# Nanobody variants against a bacterial methylated-DNA–protein-cysteine methyltransferase

The starting design is a 122-residue nanobody (VHH) that sits across a patch of helices and loops on a bacterial methylated-DNA–protein-cysteine methyltransferase. All structures and binding outcomes here are computed predictions, not measurements.

Target sequence: MSSIFQSIHKLVAKIPPGRVATYGQIAAMLGVPGGARTVGWAMHGLPEGSEVPWHRVVGAGGLVRLPEFEGKAVQVILLRQEDVEVDGRGRIDLERFQWTAE

Starting design: EVQLVESGGGLVQAGGSLRLFCAASGFTFSKYVMAWLRQAPGKRREWVAMIIHRGVTSYADSVKDRFTISRDNAKNTVSLQMNSLKPEDTAIYFCAAANNVFAFGSETIPHWGQGTQVTVSS

In silico complex, binder last:
Amino acid sequence: MSSIFQSIHKLVAKIPPGRVATYGQIAAMLGVPGGARTVGWAMHGLPEGSEVPWHRVVGAGGLVRLPEFEGKAVQVILLRQEDVEVDGRGRIDLERFQWTAE
Amino acid sequence: EVQLVESGGGLVQAGGSLRLFCAASGFTFSKYVMAWLRQAPGKRREWVAMIIHRGVTSYADSVKDRFTISRDNAKNTVSLQMNSLKPEDTAIYFCAAANNVFAFGSETIPHWGQGTQVTVSS
Repeated sequence: MSSIFQSIHKLVAKIPPGRVATYGQIAAMLGVPGGARTVGWAMHGLPEGSEVPWHRVVGAGGLVRLPEFEGKAVQVILLRQEDVEVDGRGRIDLERFQWTAE
Repeated sequence: EVQLVESGGGLVQAGGSLRLFCAASGFTFSKYVMAWLRQAPGKRREWVAMIIHRGVTSYADSVKDRFTISRDNAKNTVSLQMNSLKPEDTAIYFCAAANNVFAFGSETIPHWGQGTQVTVSS
């Protein structure tokens, strides 16, 4: 039943430290019905204590788009610990940091 | 069954300090994201501080450098050290728990306690 969520989680788990992927990129790589929105729901469905690197999944254009309440600052801290540059508006230069899964 | 019980609230003078505690049970504490939220009279509940299972912390700008969140995985507790308290810090403080940071978005916070009152007098 949740096999598409498991596939999304498995793909996200392959993003290496220091790289990011967009929700749309993940959706396109798996052919996910509902696109980026379904990837977002899969992130909400992460299991307890998951090691899946959710912080490496970012919004369109490289934007960290978590609402202020949802721990945007935590995501930025985790990315910076992996030497991903995040500017003052929460944007990441995808030309430098986007995962090229090849 | 998940239970979160806050304590340590009280009346304190401006400039003073308090330490809040939250005792947690009914889940694998060391794997959960823990947070403190607060609600002042007539206002929406607002985020105060968060600590993820890996120990990374985040704070609302209004409390940054004055409040410190920490967790004790051996005792299943999370605490909030509040220094340099101001009258605007007066609120009911709630402990909250979720299995990931996305669950703290809006209406989907899965578990929170009954709250503990902090009152800061001028």

Numbering is sequential along each chain and follows no antibody scheme.

In the binder's CDR3 loop, Phe102 lies against target Met43, His44, Trp54 and Leu66, with its backbone hydrogen-bonded to His44. Binder Val101 also rests on target Trp54. Binder Asn99 and Asn100 hydrogen-bond to the target backbone at Leu46 and His44, respectively, and the backbone of binder Gly105 bonds to target Glu70.

From CDR1, Thr28, Lys31 and Tyr32 meet the target loop at Glu48 and Gly49. From CDR2, Met50, Ile52 and Val56 cover the target helix bearing Gly71, Val74, Ile77 and Leu78. Framework Trp47 leans on target Phe69.

Each step modifies the current lead, the best design so far, and its changes carry forward only if the variant ranks higher.

## Step 1: N100M and V101L

Versus the starting design, the N100M and V101L variant is predicted to bind worse. It has no reliable pose, so its new contacts are unknown. Methionine lacks the amide that binder Asn100 offers the backbone of target His44, and leucine is bulkier than the valine against target Trp54. Either change could be responsible.

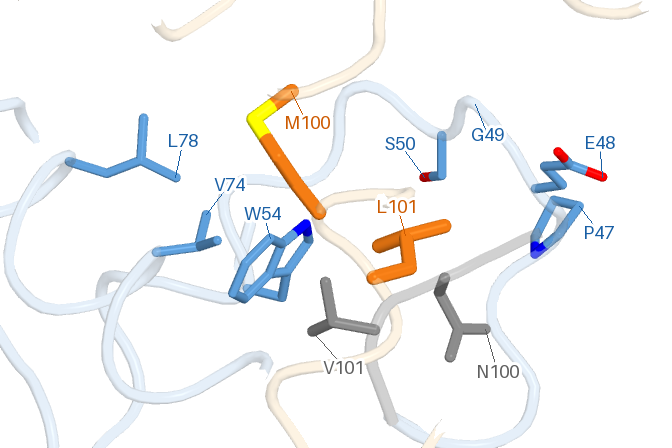
V101L and N100M near target Glu48, Trp54 and Val74, with old side chains in gray, new ones in orange and target residues in blue. Dashes in these pictures mark polar contacts in a single prediction; the text follows the consensus of the predictions, so the two can differ.

## Step 2: T28N and S58M

In a word, the prediction for T28N with S58M is worse. Binder Thr28 hydrogen-bonds to target Glu48 through both backbone and side chain, while binder Ser58 grazes target Ala73 and Val74. The variant cannot be placed with confidence. Asparagine may miss threonine's bonding geometry, or methionine may crowd the helix.

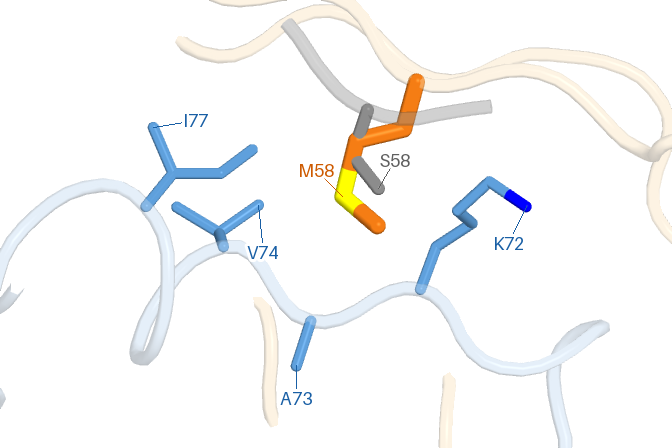
S58M beside target Lys72, Ala73, Val74 and Ile77.

## Step 3: V56M and N99F

The expected consequence of V56M and N99F is weakened binding. Compact binder Val56 fits against target Ile77 and Leu78, and binder Asn99 touches target Glu48 while bonding to the Leu46 backbone. Both replacements are larger and may not fit, though the new pose is too uncertain to show it.

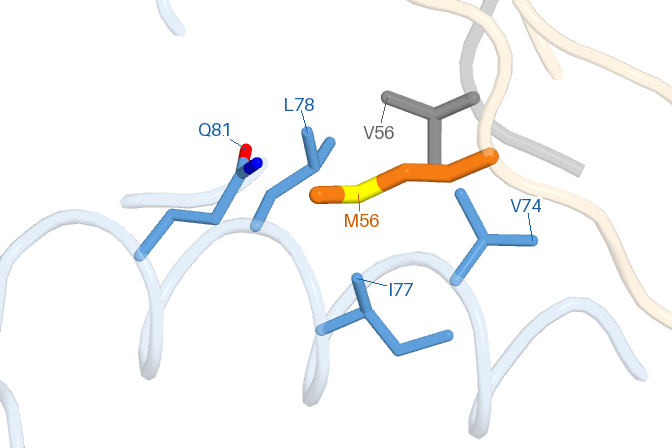
V56M with target Val74, Ile77, Leu78 and Gln81.

## Step 4: R54H and I109L

If R54H and I109L go ahead, the current lead is predicted to remain the better binder. Binder Arg54 only brushes target His55 and Leu78, and binder Ile109 has no consistent target contact. The variant finds no settled pose, which these sparse contacts do not explain.

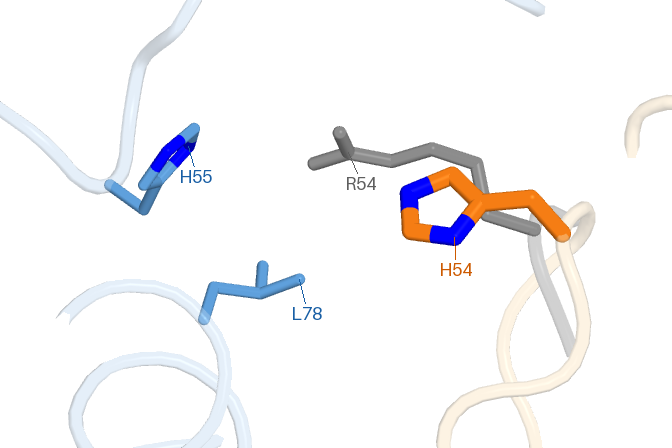
R54H near target His55 and Leu78.

## Step 5: V101P and F104L

Modelled binding after V101P and F104L is worse than that of the current lead. Binder Val101 rests on target Trp54, whereas binder Phe104 just reaches target Phe69 and Glu70. No dependable pose emerges. Proline restricts the backbone and might distort the loop beside binder Phe102, but its effect cannot be separated from that of F104L.

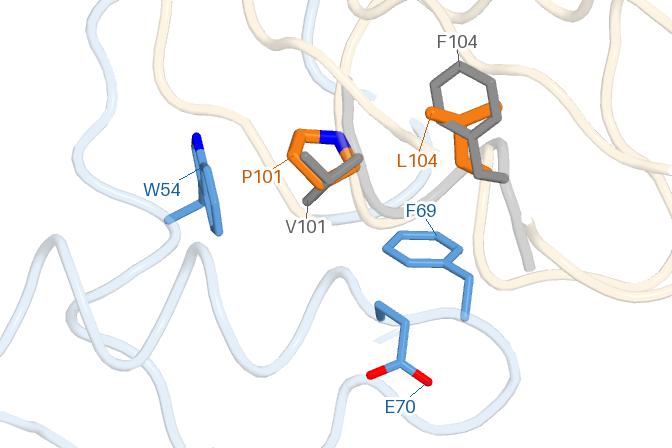
V101P and F104L with target Trp54, Phe69 and Glu70.

## Step 6: R54T and I109L

Against the current lead, R54T with I109L is computed to bind worse. A short, neutral threonine replaces the arginine that skims target His55 and Leu78, and placement is again uncertain. Because step 4 also includes I109L, that change could account for both results, even without a steady target contact.

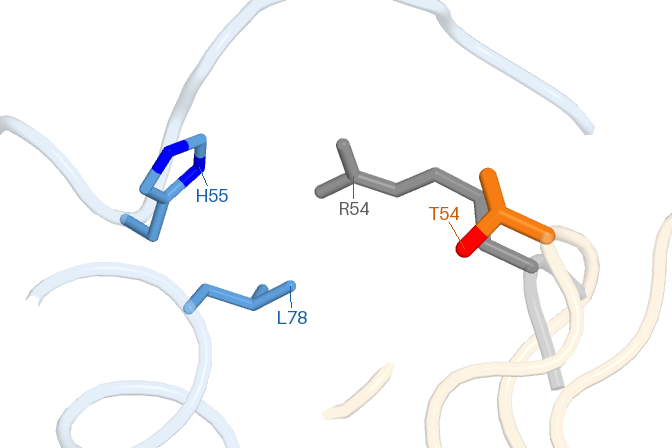
R54T near target His55 and Leu78.

## Step 7: R54Q and T57A

The short verdict on R54Q with T57A is far better predicted binding. Both changes carry forward in the new lead.

The changed residues themselves make little contact. Binder Gln54 lightly touches target Ser50 and Glu51, where arginine brushed His55 and Leu78. Binder Ala57 grazes target Ile77, as threonine did.

The gains appear elsewhere. Binder Lys31 forms a backbone-to-backbone hydrogen bond with target Gly49, binder His53 settles against the same glycine, and binder Asn100 adds a bond to the backbone of target Leu46. The pair may let the nanobody seat more closely on this target loop, but neither change can be credited alone.

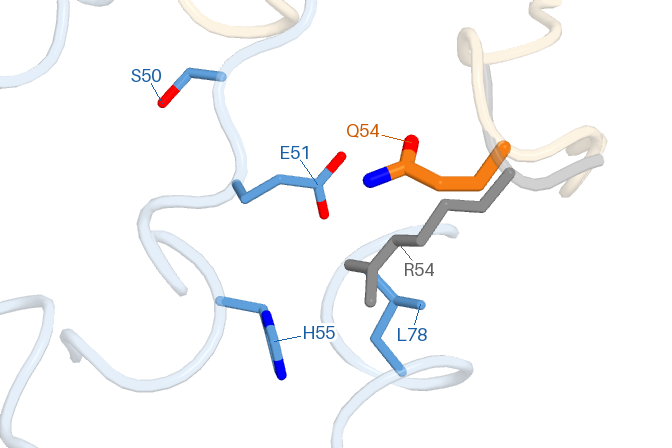
R54Q with target Ser50, Glu51, His55 and Leu78.

## Step 8: S58R and G105N

The predicted consequence of S58R and G105N is greatly weakened binding. In the current lead, Ser58 skims target Ala73 and Val74, and Gly105 no longer holds a steady target contact. The variant's position is unresolved. A long, charged arginine may suit that nonpolar patch poorly, or CDR3 may need glycine's backbone freedom.

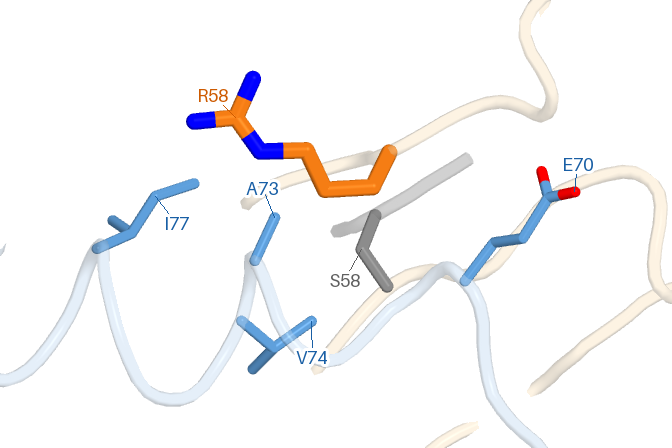
S58R beside target Glu70, Ala73, Val74 and Ile77.

## Step 9: H53L and Q54T

If H53L and Q54T are made, the current lead is expected to stay the better binder by far. Binder His53 lies on target Gly49, with binder Gln54 at the edge of target Ser50 and Glu51. No convincing pose remains. Losing histidine's flat, polar ring or glutamine's reach could spoil the match to this polar loop.

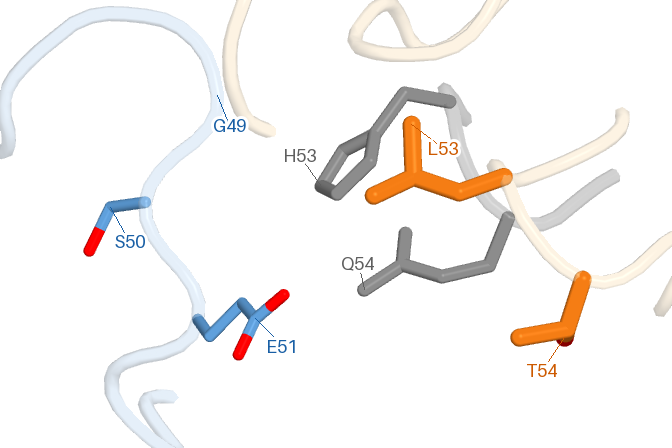
H53L and Q54T with target Gly49, Ser50 and Glu51.

## Step 10: N100S and F102Y

Predicted binding after N100S and F102Y is far worse than that of the current lead. Binder Asn100 bridges the target backbone at His44 and Leu46, a span serine may be too short to cover. Tyrosine adds a hydroxyl where binder Phe102 meets largely nonpolar target side chains. Without a trustworthy pose, both explanations are tentative.

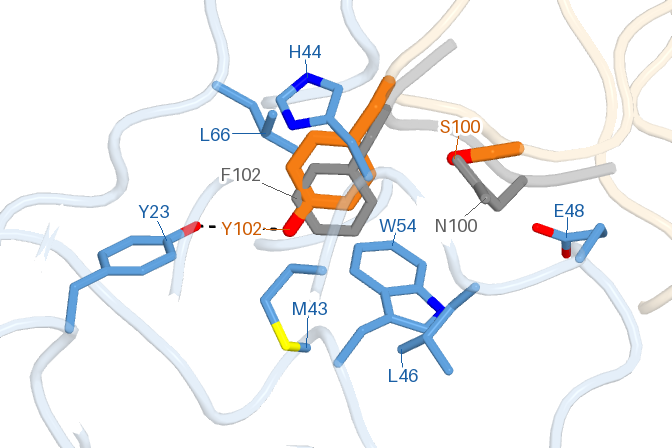
F102Y and N100S among target Met43, His44, Leu46, Trp54 and Leu66.

## Step 11: V101I and A103V

Compared with the current lead, V101I with A103V is predicted to bind far worse. Binder Ile101 keeps the contact with target Trp54 and also reaches Gly71 and Val74, while binder Val103 loses alanine's faint touch on target His44.

Other contacts shift too. Binder Val33 and the backbone of His53 engage target Glu48, and binder Met50 meets target Phe69. Binder Lys31, however, loses target Glu48 and Gly49, including the backbone hydrogen bond. Extra bulk in CDR3 may shift the nanobody so that the new contacts fail to repay the loss in CDR1.

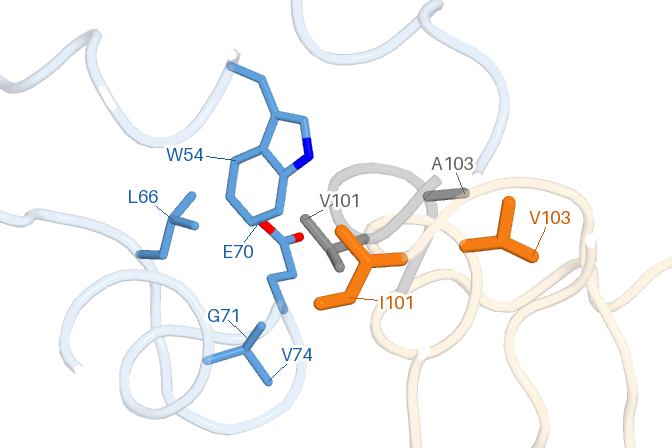
V101I and A103V with target Trp54, Leu66, Gly71 and Val74.

## Step 12: K31F and I52V

Put briefly, the prediction for K31F with I52V is much worse. Binder Phe31 still touches target Gly49 but lacks lysine's backbone bond to it and its contact with target Glu48. Binder Val52 rests on target Val74, as isoleucine did. Elsewhere, binder Phe102 loses its backbone bond to target His44. The lost bonds, and the removal of a positive charge beside an acidic loop, may explain the drop, though I52V could contribute.

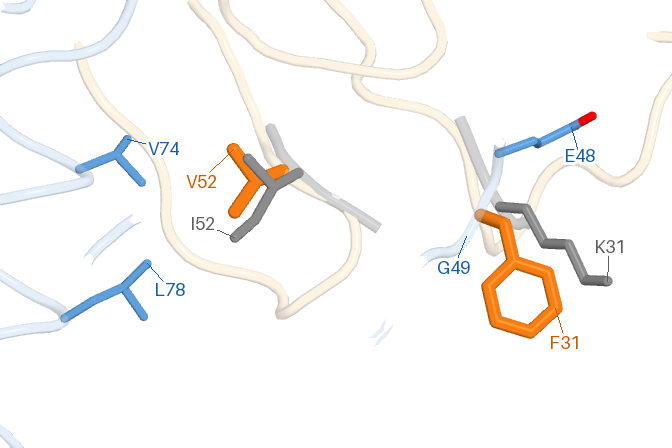
K31F and I52V with target Glu48, Gly49, Val74 and Leu78.

## Step 13: K31N and N100I

The modelled effect of K31N and N100I is sharply weakened binding. Both original residues hydrogen-bond to the target backbone, binder Lys31 at Gly49 and binder Asn100 at His44 and Leu46. The variant has no reliable placement. Isoleucine's side chain cannot form hydrogen bonds, a likely cost, and asparagine lacks lysine's charge near target Glu48.

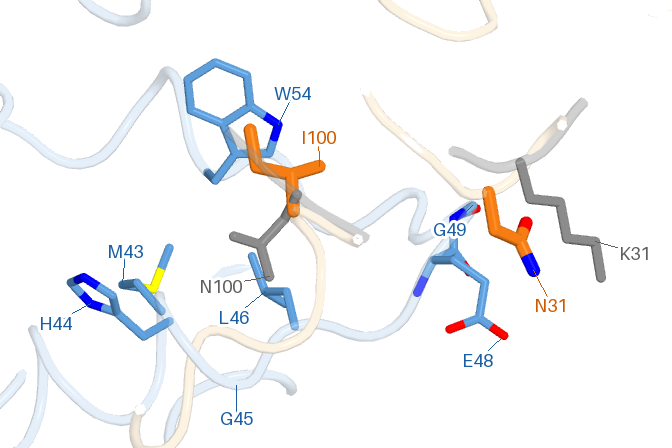
N100I and K31N, laid onto the earlier design's pose, near target His44, Leu46, Glu48 and Gly49.

## Step 14: Q54H and N100S

With Q54H and N100S in place, the variant is expected to fall far behind the current lead. Binder Gln54 has only marginal contact with target Ser50 and Glu51, so the backbone bridge made by binder Asn100 seems the likelier loss. That agrees with step 10, but the pose is uncertain and neither step tests N100S alone.

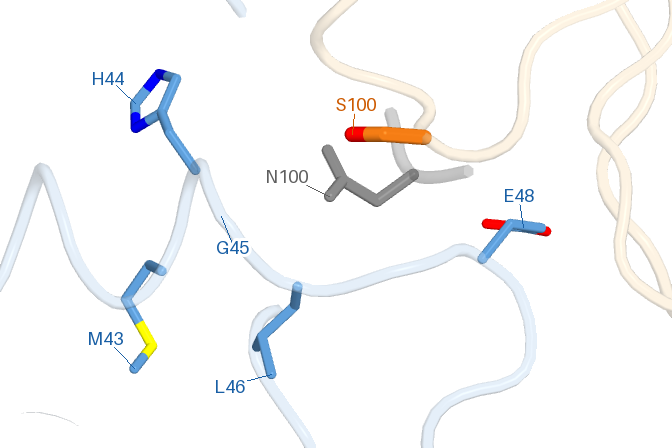
N100S beside target His44, Gly45 and Leu46.

## Step 15: Q54S and F102A

Computed binding after Q54S and F102A is far poorer than that of the current lead. Alanine removes the ring that lies against target Met43, His44, Trp54 and Leu66, and no clear pose survives. That loss probably matters more than shortening binder Gln54 at the rim, although the two effects are not separated.

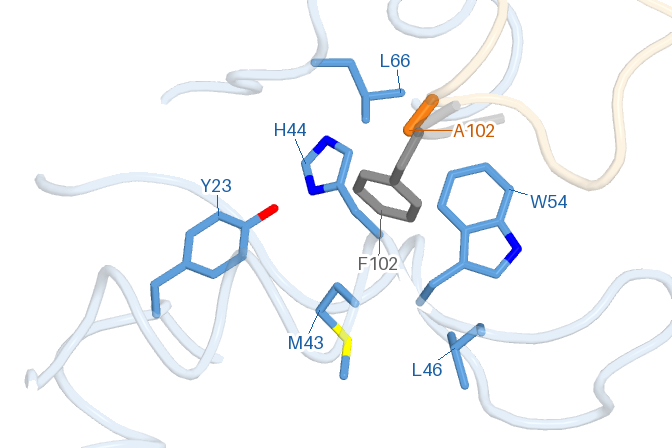
F102A among target Tyr23, Met43, His44, Trp54 and Leu66.

## Step 16: F102I and G105A

Versus the current lead, F102I with G105A is predicted to bind much worse. Isoleucine is hydrophobic, but its branched shape may not replace a flat ring against target Met43 and Trp54. Binder Gly105 has no steady partner, yet alanine there could restrict the loop. The variant cannot be positioned reliably enough to tell.

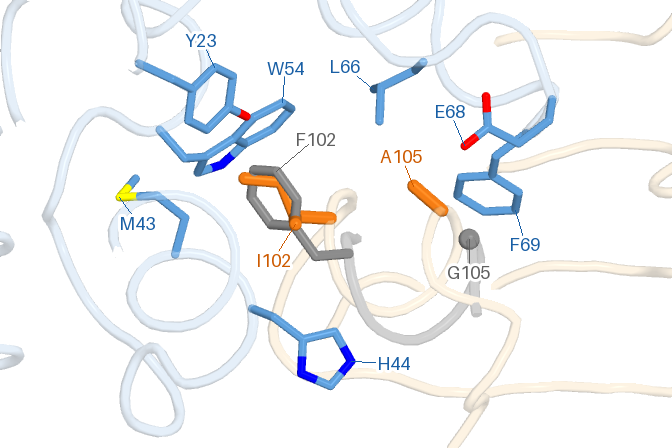
F102I and G105A with target Met43, Trp54, Leu66 and Phe69.

## Step 17: F102V and G105V

In short, F102V with G105V is far worse in the prediction. Valine offers the patch around target Trp54 much less surface than phenylalanine, and at binder position 105 it limits backbone freedom. The pose is again undefined. Tyrosine, alanine, isoleucine and valine at binder position 102 all accompany large losses, suggesting a preference for phenylalanine, though each comes with a second change.

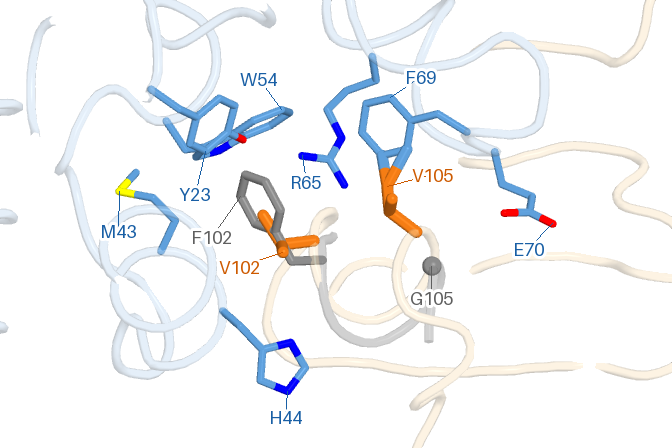
F102V and G105V with target Met43, His44, Trp54, Phe69 and Glu70.

## Step 18: N99P and A103L

The predicted consequence of N99P and A103L is strengthened binding, and both changes are kept. Binder Pro99 rests on target Glu48, as asparagine did, and binder Leu103 grazes target His44, as alanine did. The gains lie in CDR2, where binder His53 hydrogen-bonds to target Glu51 and binder Val56 regains contact with target Leu78.

Binder Asn99 already lacks its bond to target Leu46 in the step 7 design, so replacing it may cost little. Proline might also steady CDR3, but the local contacts do not explain the gain or assign it to either change.

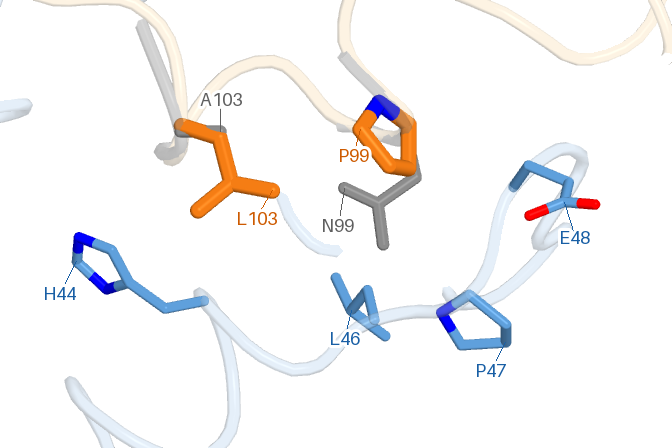
N99P and A103L near target His44, Leu46, Pro47 and Glu48.

## The design with R54Q, T57A, N99P and A103L

The best design overall is the step 18 variant. It is predicted to bind far better than the start, with moderate confidence in the modelled interface.

Final sequence: EVQLVESGGGLVQAGGSLRLFCAASGFTFSKYVMAWLRQAPGKRREWVAMIIHQGVASYADSVKDRFTISRDNAKNTVSLQMNSLKPEDTAIYFCAAAPNVFLFGSETIPHWGQGTQVTVSS

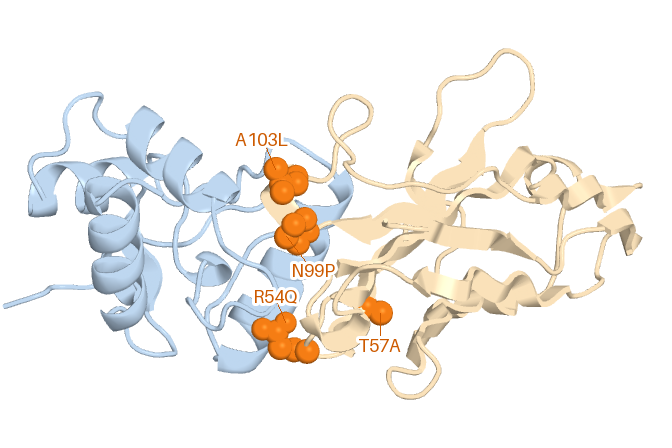
The whole final complex, with the target in pale blue, the binder in pale orange and the side chains changed by R54Q, T57A, N99P and A103L as orange spheres.

## What this target wants from a binder

The predictions favor a hydrophobic center flanked by hydrogen bonds to the target backbone. Binder position 102 is best served by phenylalanine, lying against target Met43, His44, Leu46, Trp54 and Leu66. Beside it, they favor a compact valine at 101 on target Trp54, and asparagine at 100, whose amide bridges target His44 and Leu46.

Along the target's acidic loop from Glu48 to Glu51, the favored binder residues are Lys31 with its backbone bond, aromatic Tyr32, polar His53 and Pro99. The target helix from Ala73 to Leu78 takes nonpolar Met50, Ile52 and Val56 and a small Ser58 from the binder, while framework Trp47 covers target Phe69 and Glu70. Binder Gln54 with Ala57, and Pro99 with Leu103, are favored as pairs, apparently because they improve contacts made by other residues.

The predictions argue against replacing binder Phe102, Asn100, Lys31 or His53, and against adding bulk at binder positions 58, 101 or 105. Because every change is tested with a partner, these preferences are inferences, best supported at positions 100 and 102, where several different replacements all accompany weaker predicted binding.